Side-chain changes in a nanobody modelled against a bacterial cupin

Target, a bacterial cupin: MLGHNMESRLSYLEMEAGAEIPLHHHPHEQGGILLSGRMELTIGDETRVVEPGALYLIPPNVPHRAVAVGGPAVVLDVFSPVREDYAAMTNRYIPSQQ

Starting binder, a 125-residue nanobody: QVQLQESGGGLVQPGGSLRLSCAASGLTSSIIAMGWFRQAPGKEREFVAMIIWRGGHADYADSVKGRFTISRDNGKNTVYLQMDSLKPEDTAVYYCAAIYIYRSSSGEIGLSYSWGQGTQVTVSS

Folding the sequences together gives this model.
């Protein structure tokens, strides 16, 4: 490994009201959590408005989009290399219980 | 891991007040937010309040805005929920949650929750 293994990255994002992350996809897996505000989150063909505490997983290469609705939002995302166990998952929302 | 201990629940008349506390222990340096959720019988657990640890920004469910206040202790890993103007609809088991970042021995970063065991709040005339 060239000085470190596959790198996970954190992204702490403060979204202004109405801010949009347009529909896109990427090879990295993305896990995230809404810390404040409300966010309309689209993953694949499913769209939900989520509240603080919502934990989500975006598998590699799955189209996704997010919009801060009703006010600003604060999101923490973790981007990771492809994992075979995550790549086989079809569940896009992880329950906040546990 | 982060372990959580709630306290402060009880029986109160409508219009009354209660203060819940939640103390975190264990790997507390990785906490990024703490909050409260509640579950009434036959219903799903729902968001009540959240405070982002750095900076202290708080957010609330619409149903409790103006009546509940979340706060944190500056020197401890403790969060409080001050509940005023309580209504029968606030009756539920209240759960504390801590959201934290963990690192594996290989350096991978993840997000996780710890949950308390819950404290009963009952608002009854």
């Amino acid at each position: 490994m060239l000085g470190h293994n596959m790198e996970s990255r954190l992204s702490y994002l403060e979204m202004e009201a109405g801010a949009e992350i347009p529909l896109h996809h990427h090879p990295h897996e993305q896990g995230g959590i809404l810390l404040s505000g409300r966010m309309e989150l689209t993953i694949g063909d499913e769209t939900r408005v989520v509240e603080p505490g919502a934990l989500y997983l975006i598998p590699p290469n799955v189209p996704h989009r997010a919009v801060a609705v009703g006010g600003p939002a604060v999101v923490l995302d973790v981007f990771s290399p492809v994992r075979e166990d995550y790549a086989a998952m079809t569940n896009r929302y992880i329950p906040s219980q546990q | 891991q982060v372990q959580l201990q709630e306290s402060g629940g009880g029986l109160v008349q409508p219009g009354g007040s209660l203060r819940l506390s939640c103390a975190a222990s264990g790997l507390t340096s990785s906490i990024i937010a703490m909050g409260w959720f509640r579950q009434a019988p036959g219903k799903e657990r729902e968001f009540v309040a959240m405070i982002i640890w750095r900076g202290g920004h708080a957010d609330y469910a619409d149903s409790v805005k103006g009546r509940f206040t979340i706060s944190r202790d500056n020197g401890k890993n403790t969060v409080y929920l001050q509940m005023d103007s309580l209504k029968p609809e606030d009756t539920a088991v209240y759960y504390c949650a801590a959201i934290y970042i963990y690192r594996s021995s290989s350096g991978e970063i993840g997000l996780s929750y710890s949950w308390g065991q819950g404290t009963q709040v009952t608002v009854s005339s």

The site was a largely hydrophobic set of target strands and their neighbouring loops. Binder residues I32 (CDR1), I52 (CDR2) and I99, I101, I109, L111 and Y113 (CDR3) lay against it, while CDR2 and the adjoining framework made polar contacts with the target's S36, G37 and R38. Residues are numbered sequentially along each chain, not by an antibody scheme.

All structures and binding effects were computed rather than measured. Each trial changed the binder and was compared with the current lead, initially the starting design.

Trial 1 combined I52V and D59E in CDR2. The predicted verdict was a severely impaired binder. I52 had rested on the target's L35 and V74, and D59 had formed a salt bridge with its R38 and a hydrogen bond to its G37 backbone. The variant could not be placed reliably. Valine is shorter and glutamate longer than the original residues, so either may have upset a close fit.

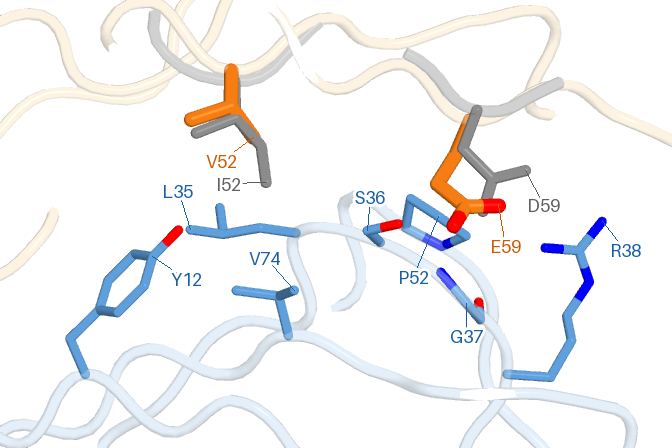
D59E and I52V near target L35, G37, R38 and V74, with old side chains gray, new ones orange and target residues blue. Each close-up shows one of several predicted models, with close polar atoms joined by dashes; the text counts only contacts that most of the models share.

Trial 2 introduced I109N, L111N and Y113N, and the variant was predicted to bind far worse. These CDR3 residues had covered the target's S8 and L10; G32, I33, L76 and V78; and I33 and G53, respectively. No dependable complex emerged, plausibly because small polar amides suit this hydrophobic surface poorly.

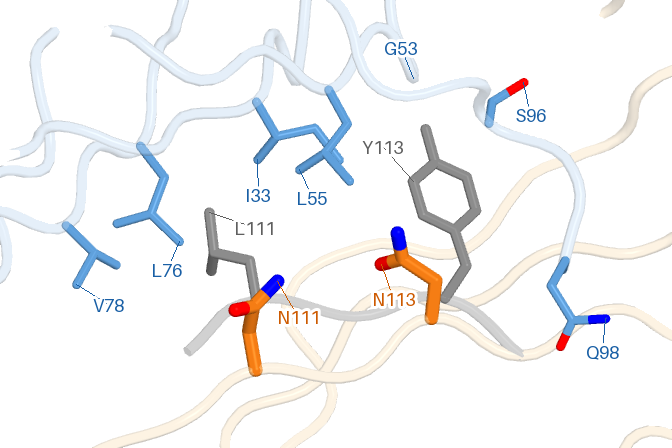
L111N and Y113N near target I33, G53, L76 and V78.

With R54S, I109P and L111F, in trial 3, computed binding was much weaker than the current lead's, and the orientation was uncertain. R54 in CDR2 had made no stable contact. Proline at 109 lacks the backbone NH that may have bonded to the target's S8, and phenylalanine at 111 may have crowded the target's I33 and L76.

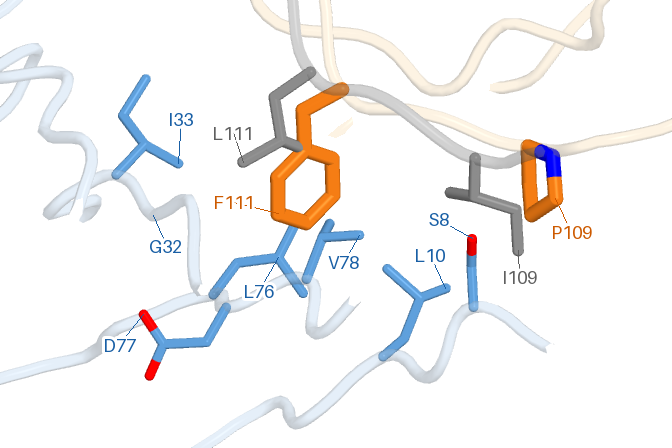
L111F and I109P near target S8, L10, I33 and L76.

Trial 4 paired I32T with L111I and gave a greatly impaired binder in the prediction, with no settled binding mode. Threonine put a hydroxyl where I32 had touched the target's L35 and L76, a possible cost, while isoleucine moved the branch point of the side chain at 111. The two effects were not separated.

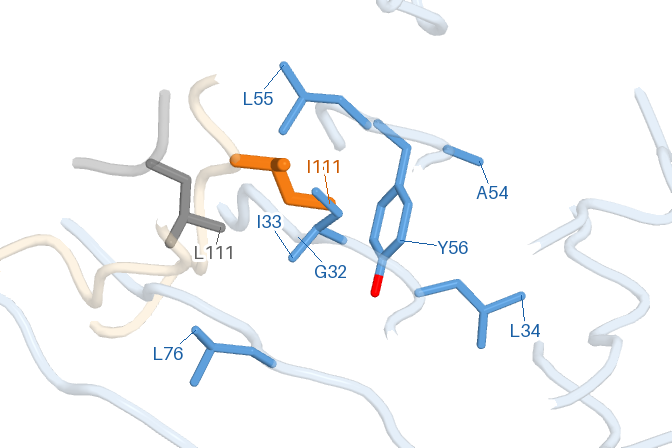
L111I near target G32, I33, L55 and L76.

The trial 5 variant, carrying I52S, I109V and Y113V, was expected to bind far worse. Its interface could not be defined. All three side chains became smaller, which probably left the target's L35, V74, L10 and I33 less well covered, and valine could not keep the hydrogen bond from Y113 to the target's G53 backbone.

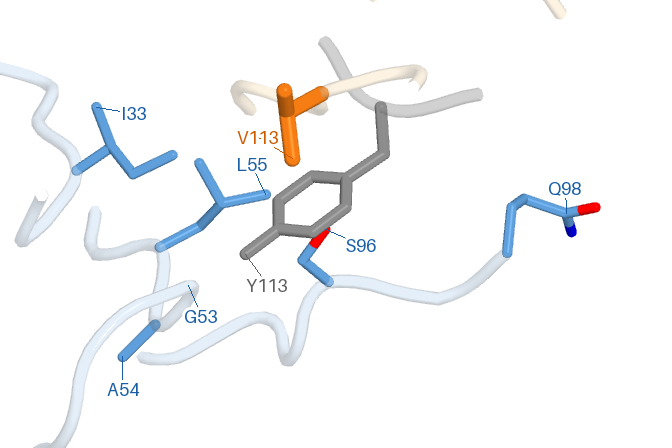
Y113V near target I33, G53 and L55.

For I32V and I101M, in trial 6, predicted binding fell far below that of the current lead. Both isoleucines had leaned on the target's L76, and I32 also on its L35. Although the replacements remained hydrophobic, no trustworthy placement was found, suggesting that shape mattered here as well as polarity.

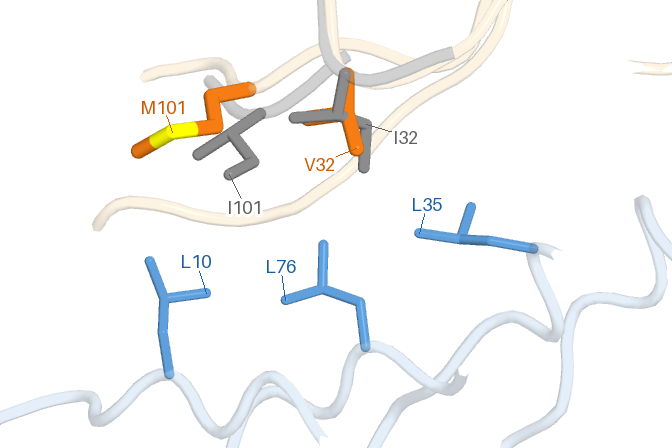
I32V and I101M near target L10, L35 and L76.

Trial 7 brought together H57S, I99H and Y113H; the modelled verdict was heavy impairment. H57 in CDR2 had hydrogen-bonded to the target's S36, I99 had covered its I33 and L35, and Y113 had bonded to its G53 backbone. The new arrangement was unresolved. Shorter reach at 57 or 113, or a polar ring at 99, could each have contributed.

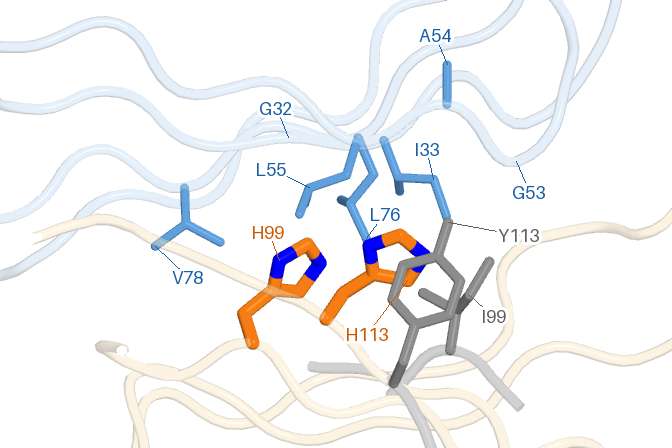
Y113H and I99H near target I33, G53 and L55.

In trial 8, Y102R with I109P was predicted to bind much worse, without a credible pose. Y102 in CDR3 had no lasting contact with the target, whereas I109 had a backbone hydrogen bond to the target's S8. This second loss involving proline was consistent with a need for an ordinary backbone at 109, although proline was never tried alone.

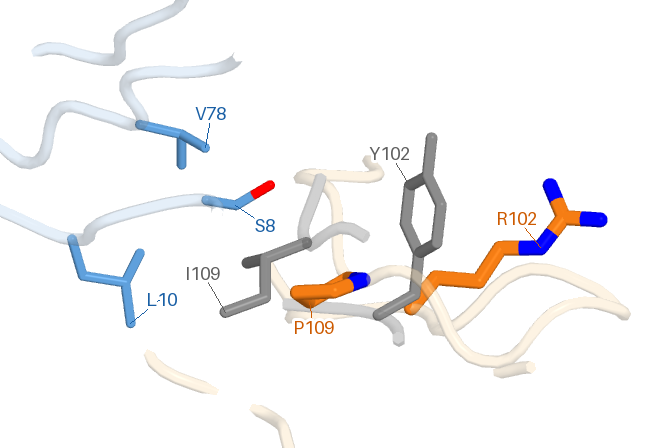
I109P and Y102R near target S8, L10 and V78.

Trial 9 tested I101F and I109T, and the variant's computed binding was far weaker than the current lead's. Its contacts could not be assigned. The ring at 101 may have been too bulky beside the target's L76, and threonine at 109 offered less hydrophobic surface to the target's L10.

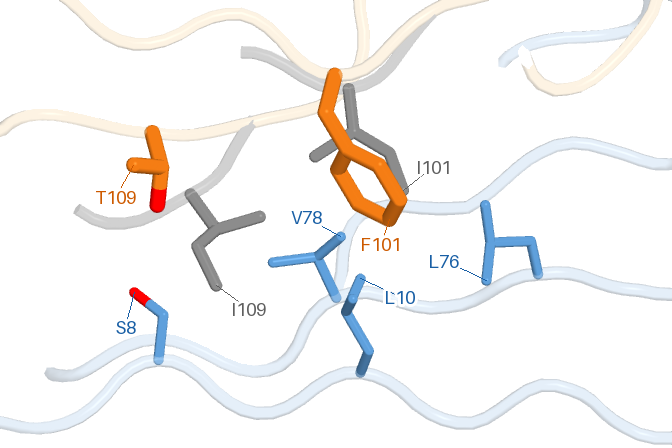
I109T and I101F near target S8, L10 and L76.

Trial 10 combined I32H, D59Q and I99Q, yielding a severely impaired binder by prediction, with no reliable docking. Polar groups replaced two isoleucines that had covered the target's I33, L35 and L76, and neutral glutamine gave up the charge pairing with its R38. Any of these could have accounted for the loss.

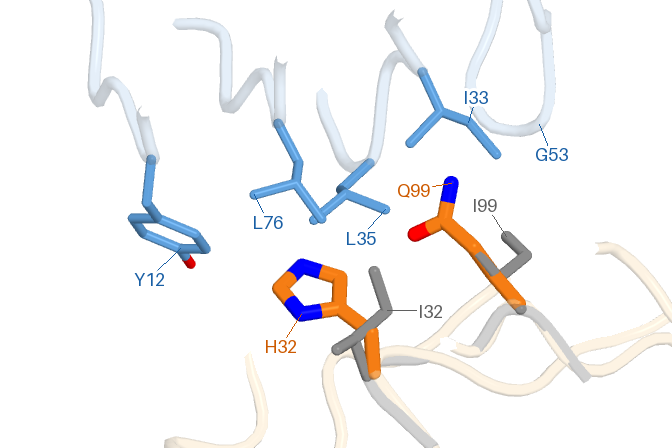
I32H and I99Q near target I33, L35 and L76.

The I101L and L111P variant of trial 11 was predicted to bind worse. L101 kept the target's L76 and added its L10, and binder E108 came to rest against the target's R83. P111, however, touched only the target's I33, abandoning G32, L76 and V78. That lost packing probably outweighed the additions.

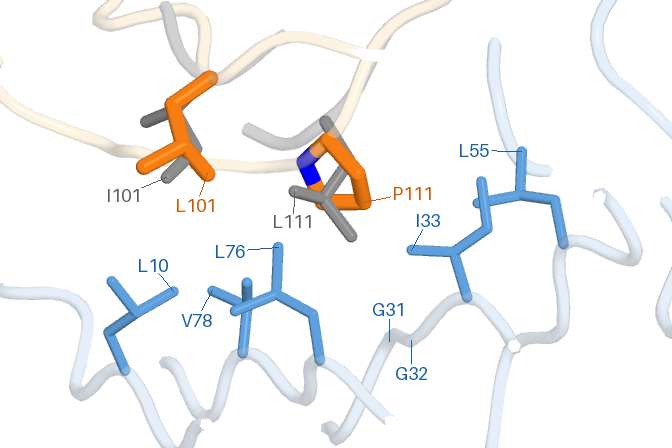
L111P and I101L near target L10, I33, L76 and V78.

With I52T, L111V and Y113Q, in trial 12, binding was computed to be much weaker than the current lead's. No convincing complex formed. Threonine and valine shortened side chains that had reached the target's L35, V74, L76 and V78, and glutamine removed the ring from its I33, so reduced packing was a likely cause.

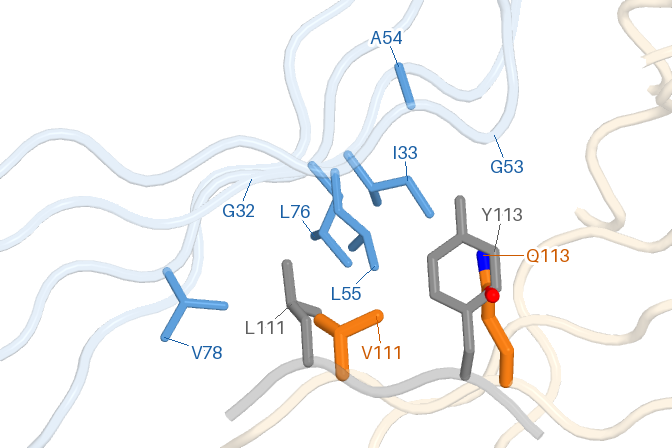
L111V and Y113Q near target I33, G53, L76 and V78.

Trial 13 made the CDR3 changes I99G, E108I and L111M. The predicted result was a greatly impaired binder of uncertain orientation. Glycine removed the side chain lying on the target's I33 and L35, isoleucine removed an acid that had grazed its S8 and R83, and methionine put a more flexible chain at 111. Their separate costs remained unknown.

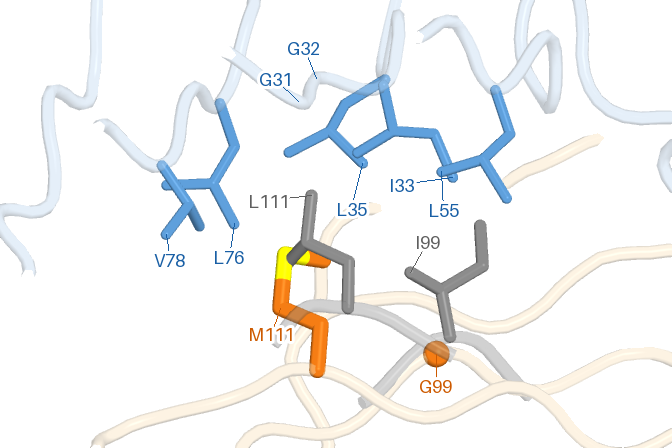
L111M and I99G near target I33, L35, L76 and V78.

In trial 14, G110E with L111I was predicted to bind better. I111 kept the leucine's contacts with the target's G32, I33, L76 and V78 and added its L55. Position 110 made no persistent contact before or after, though replacing glycine may have stiffened CDR3. Since L111I had also appeared in trial 4, that loss may have come from I32T, or isoleucine may have needed E110 beside it. Both changes were carried forward in the new lead.

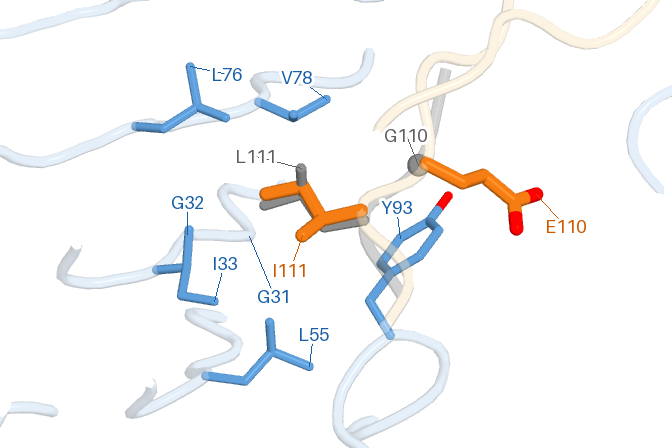
L111I and G110E near target I33, L55, L76 and V78.

For G107S and Y113L, in trial 15, modelled binding was far weaker than the current lead's, and the pose was indeterminate. G107 in CDR3 had only brushed the target's M6, but serine may have constrained the loop. Leucine at 113 stayed hydrophobic but could not hydrogen-bond through its side chain to the target's G53 backbone.

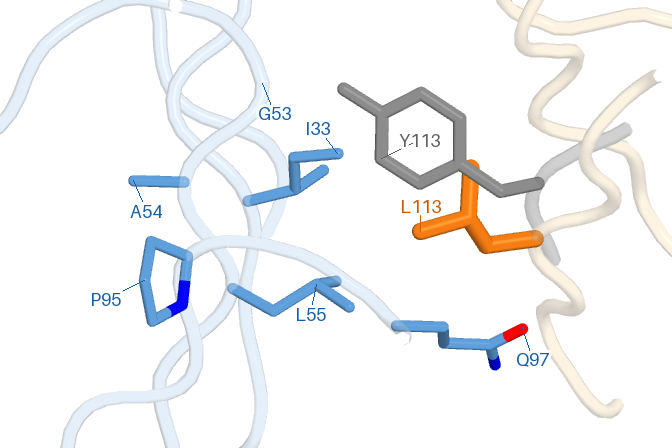
Y113L near target I33, G53 and L55.

Trial 16 combined H57K, I109L and Y113R, and the predicted verdict was an improved binder. R113 kept the hydrogen bond to the target's G53 backbone, added others to the backbone of its I94 and P95, and lay against its L55 instead of I33. Arginine is long and has several donor groups, which suits exposed backbone carbonyls. Binder W115 also gained a bond to the target's S96 backbone, while I101 and I111 picked up its L76 and D77, respectively.

There were losses too. K57 touched the target's S36 without the former hydrogen bond, L109 held the target's S8 but left L10 and V78, and binder D62 lost a salt bridge with the target's R38. The new backbone bonds were the likeliest source of the gain, but no change was isolated. All three were carried forward.

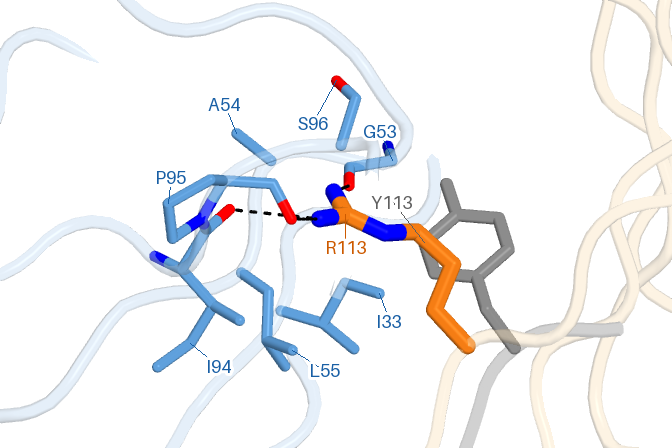
Y113R near target G53, L55, I94 and P95.

Trial 17 introduced Y102L with the reversions E110G and I111L, and the variant was expected to bind worse. Positions 102 and 110 stayed out of steady contact. L111 no longer reached the target's L55 or D77, and binder I99 slipped off the target's L35. This supported keeping E110 and I111 together, although Y102L may have contributed.

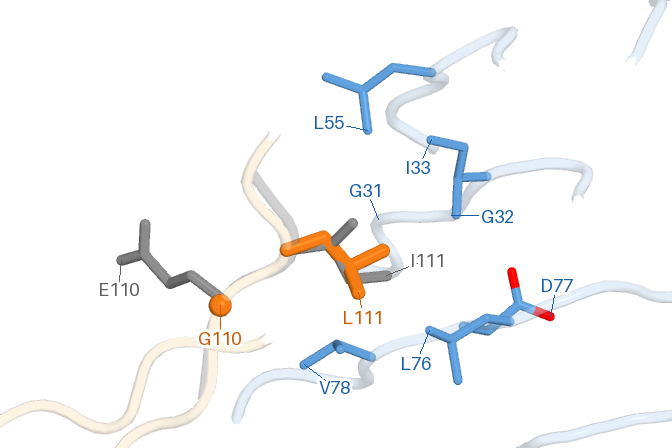
I111L and E110G near target I33, L55, D77 and V78.

The best design was that of trial 16, carrying H57K, I109L, G110E, L111I and Y113R. It was predicted to bind far better than the starting design, with a confidently modelled interface.

Final binder: QVQLQESGGGLVQPGGSLRLSCAASGLTSSIIAMGWFRQAPGKEREFVAMIIWRGGKADYADSVKGRFTISRDNGKNTVYLQMDSLKPEDTAVYYCAAIYIYRSSSGELEISRSWGQGTQVTVSS

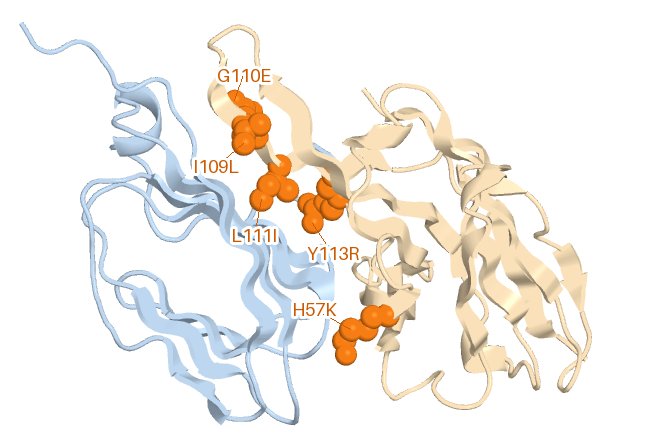
The whole final complex, with the target pale blue, the binder pale orange and side chains that differ from the start as orange spheres.

The predictions favored a closely fitted aliphatic core, with binder isoleucines at 32, 52, 99, 101 and 111 covering the target's L10, I33, L35, L55, V74, L76 and V78. Isoleucine at 111 was favored together with glutamate at 110. At 109, isoleucine or leucine preserved the backbone bond to the target's S8. Around this core, the favored design placed a long hydrogen-bond donor, arginine, at 113 to reach the target's G53, I94 and P95 backbone, with W115 bonding to its S96. It also paired the acids D59 and E108 with the target's R38 and R83, and rested framework F47 and CDR2 M50 on the target's P52.

The predictions disfavored variants with smaller, polar or aromatic residues in the core, proline at 109 or 111, shorter side chains at 113, or replacements for D59. Because every trial combined changes, these preferences apply more firmly to the combinations than to any single position.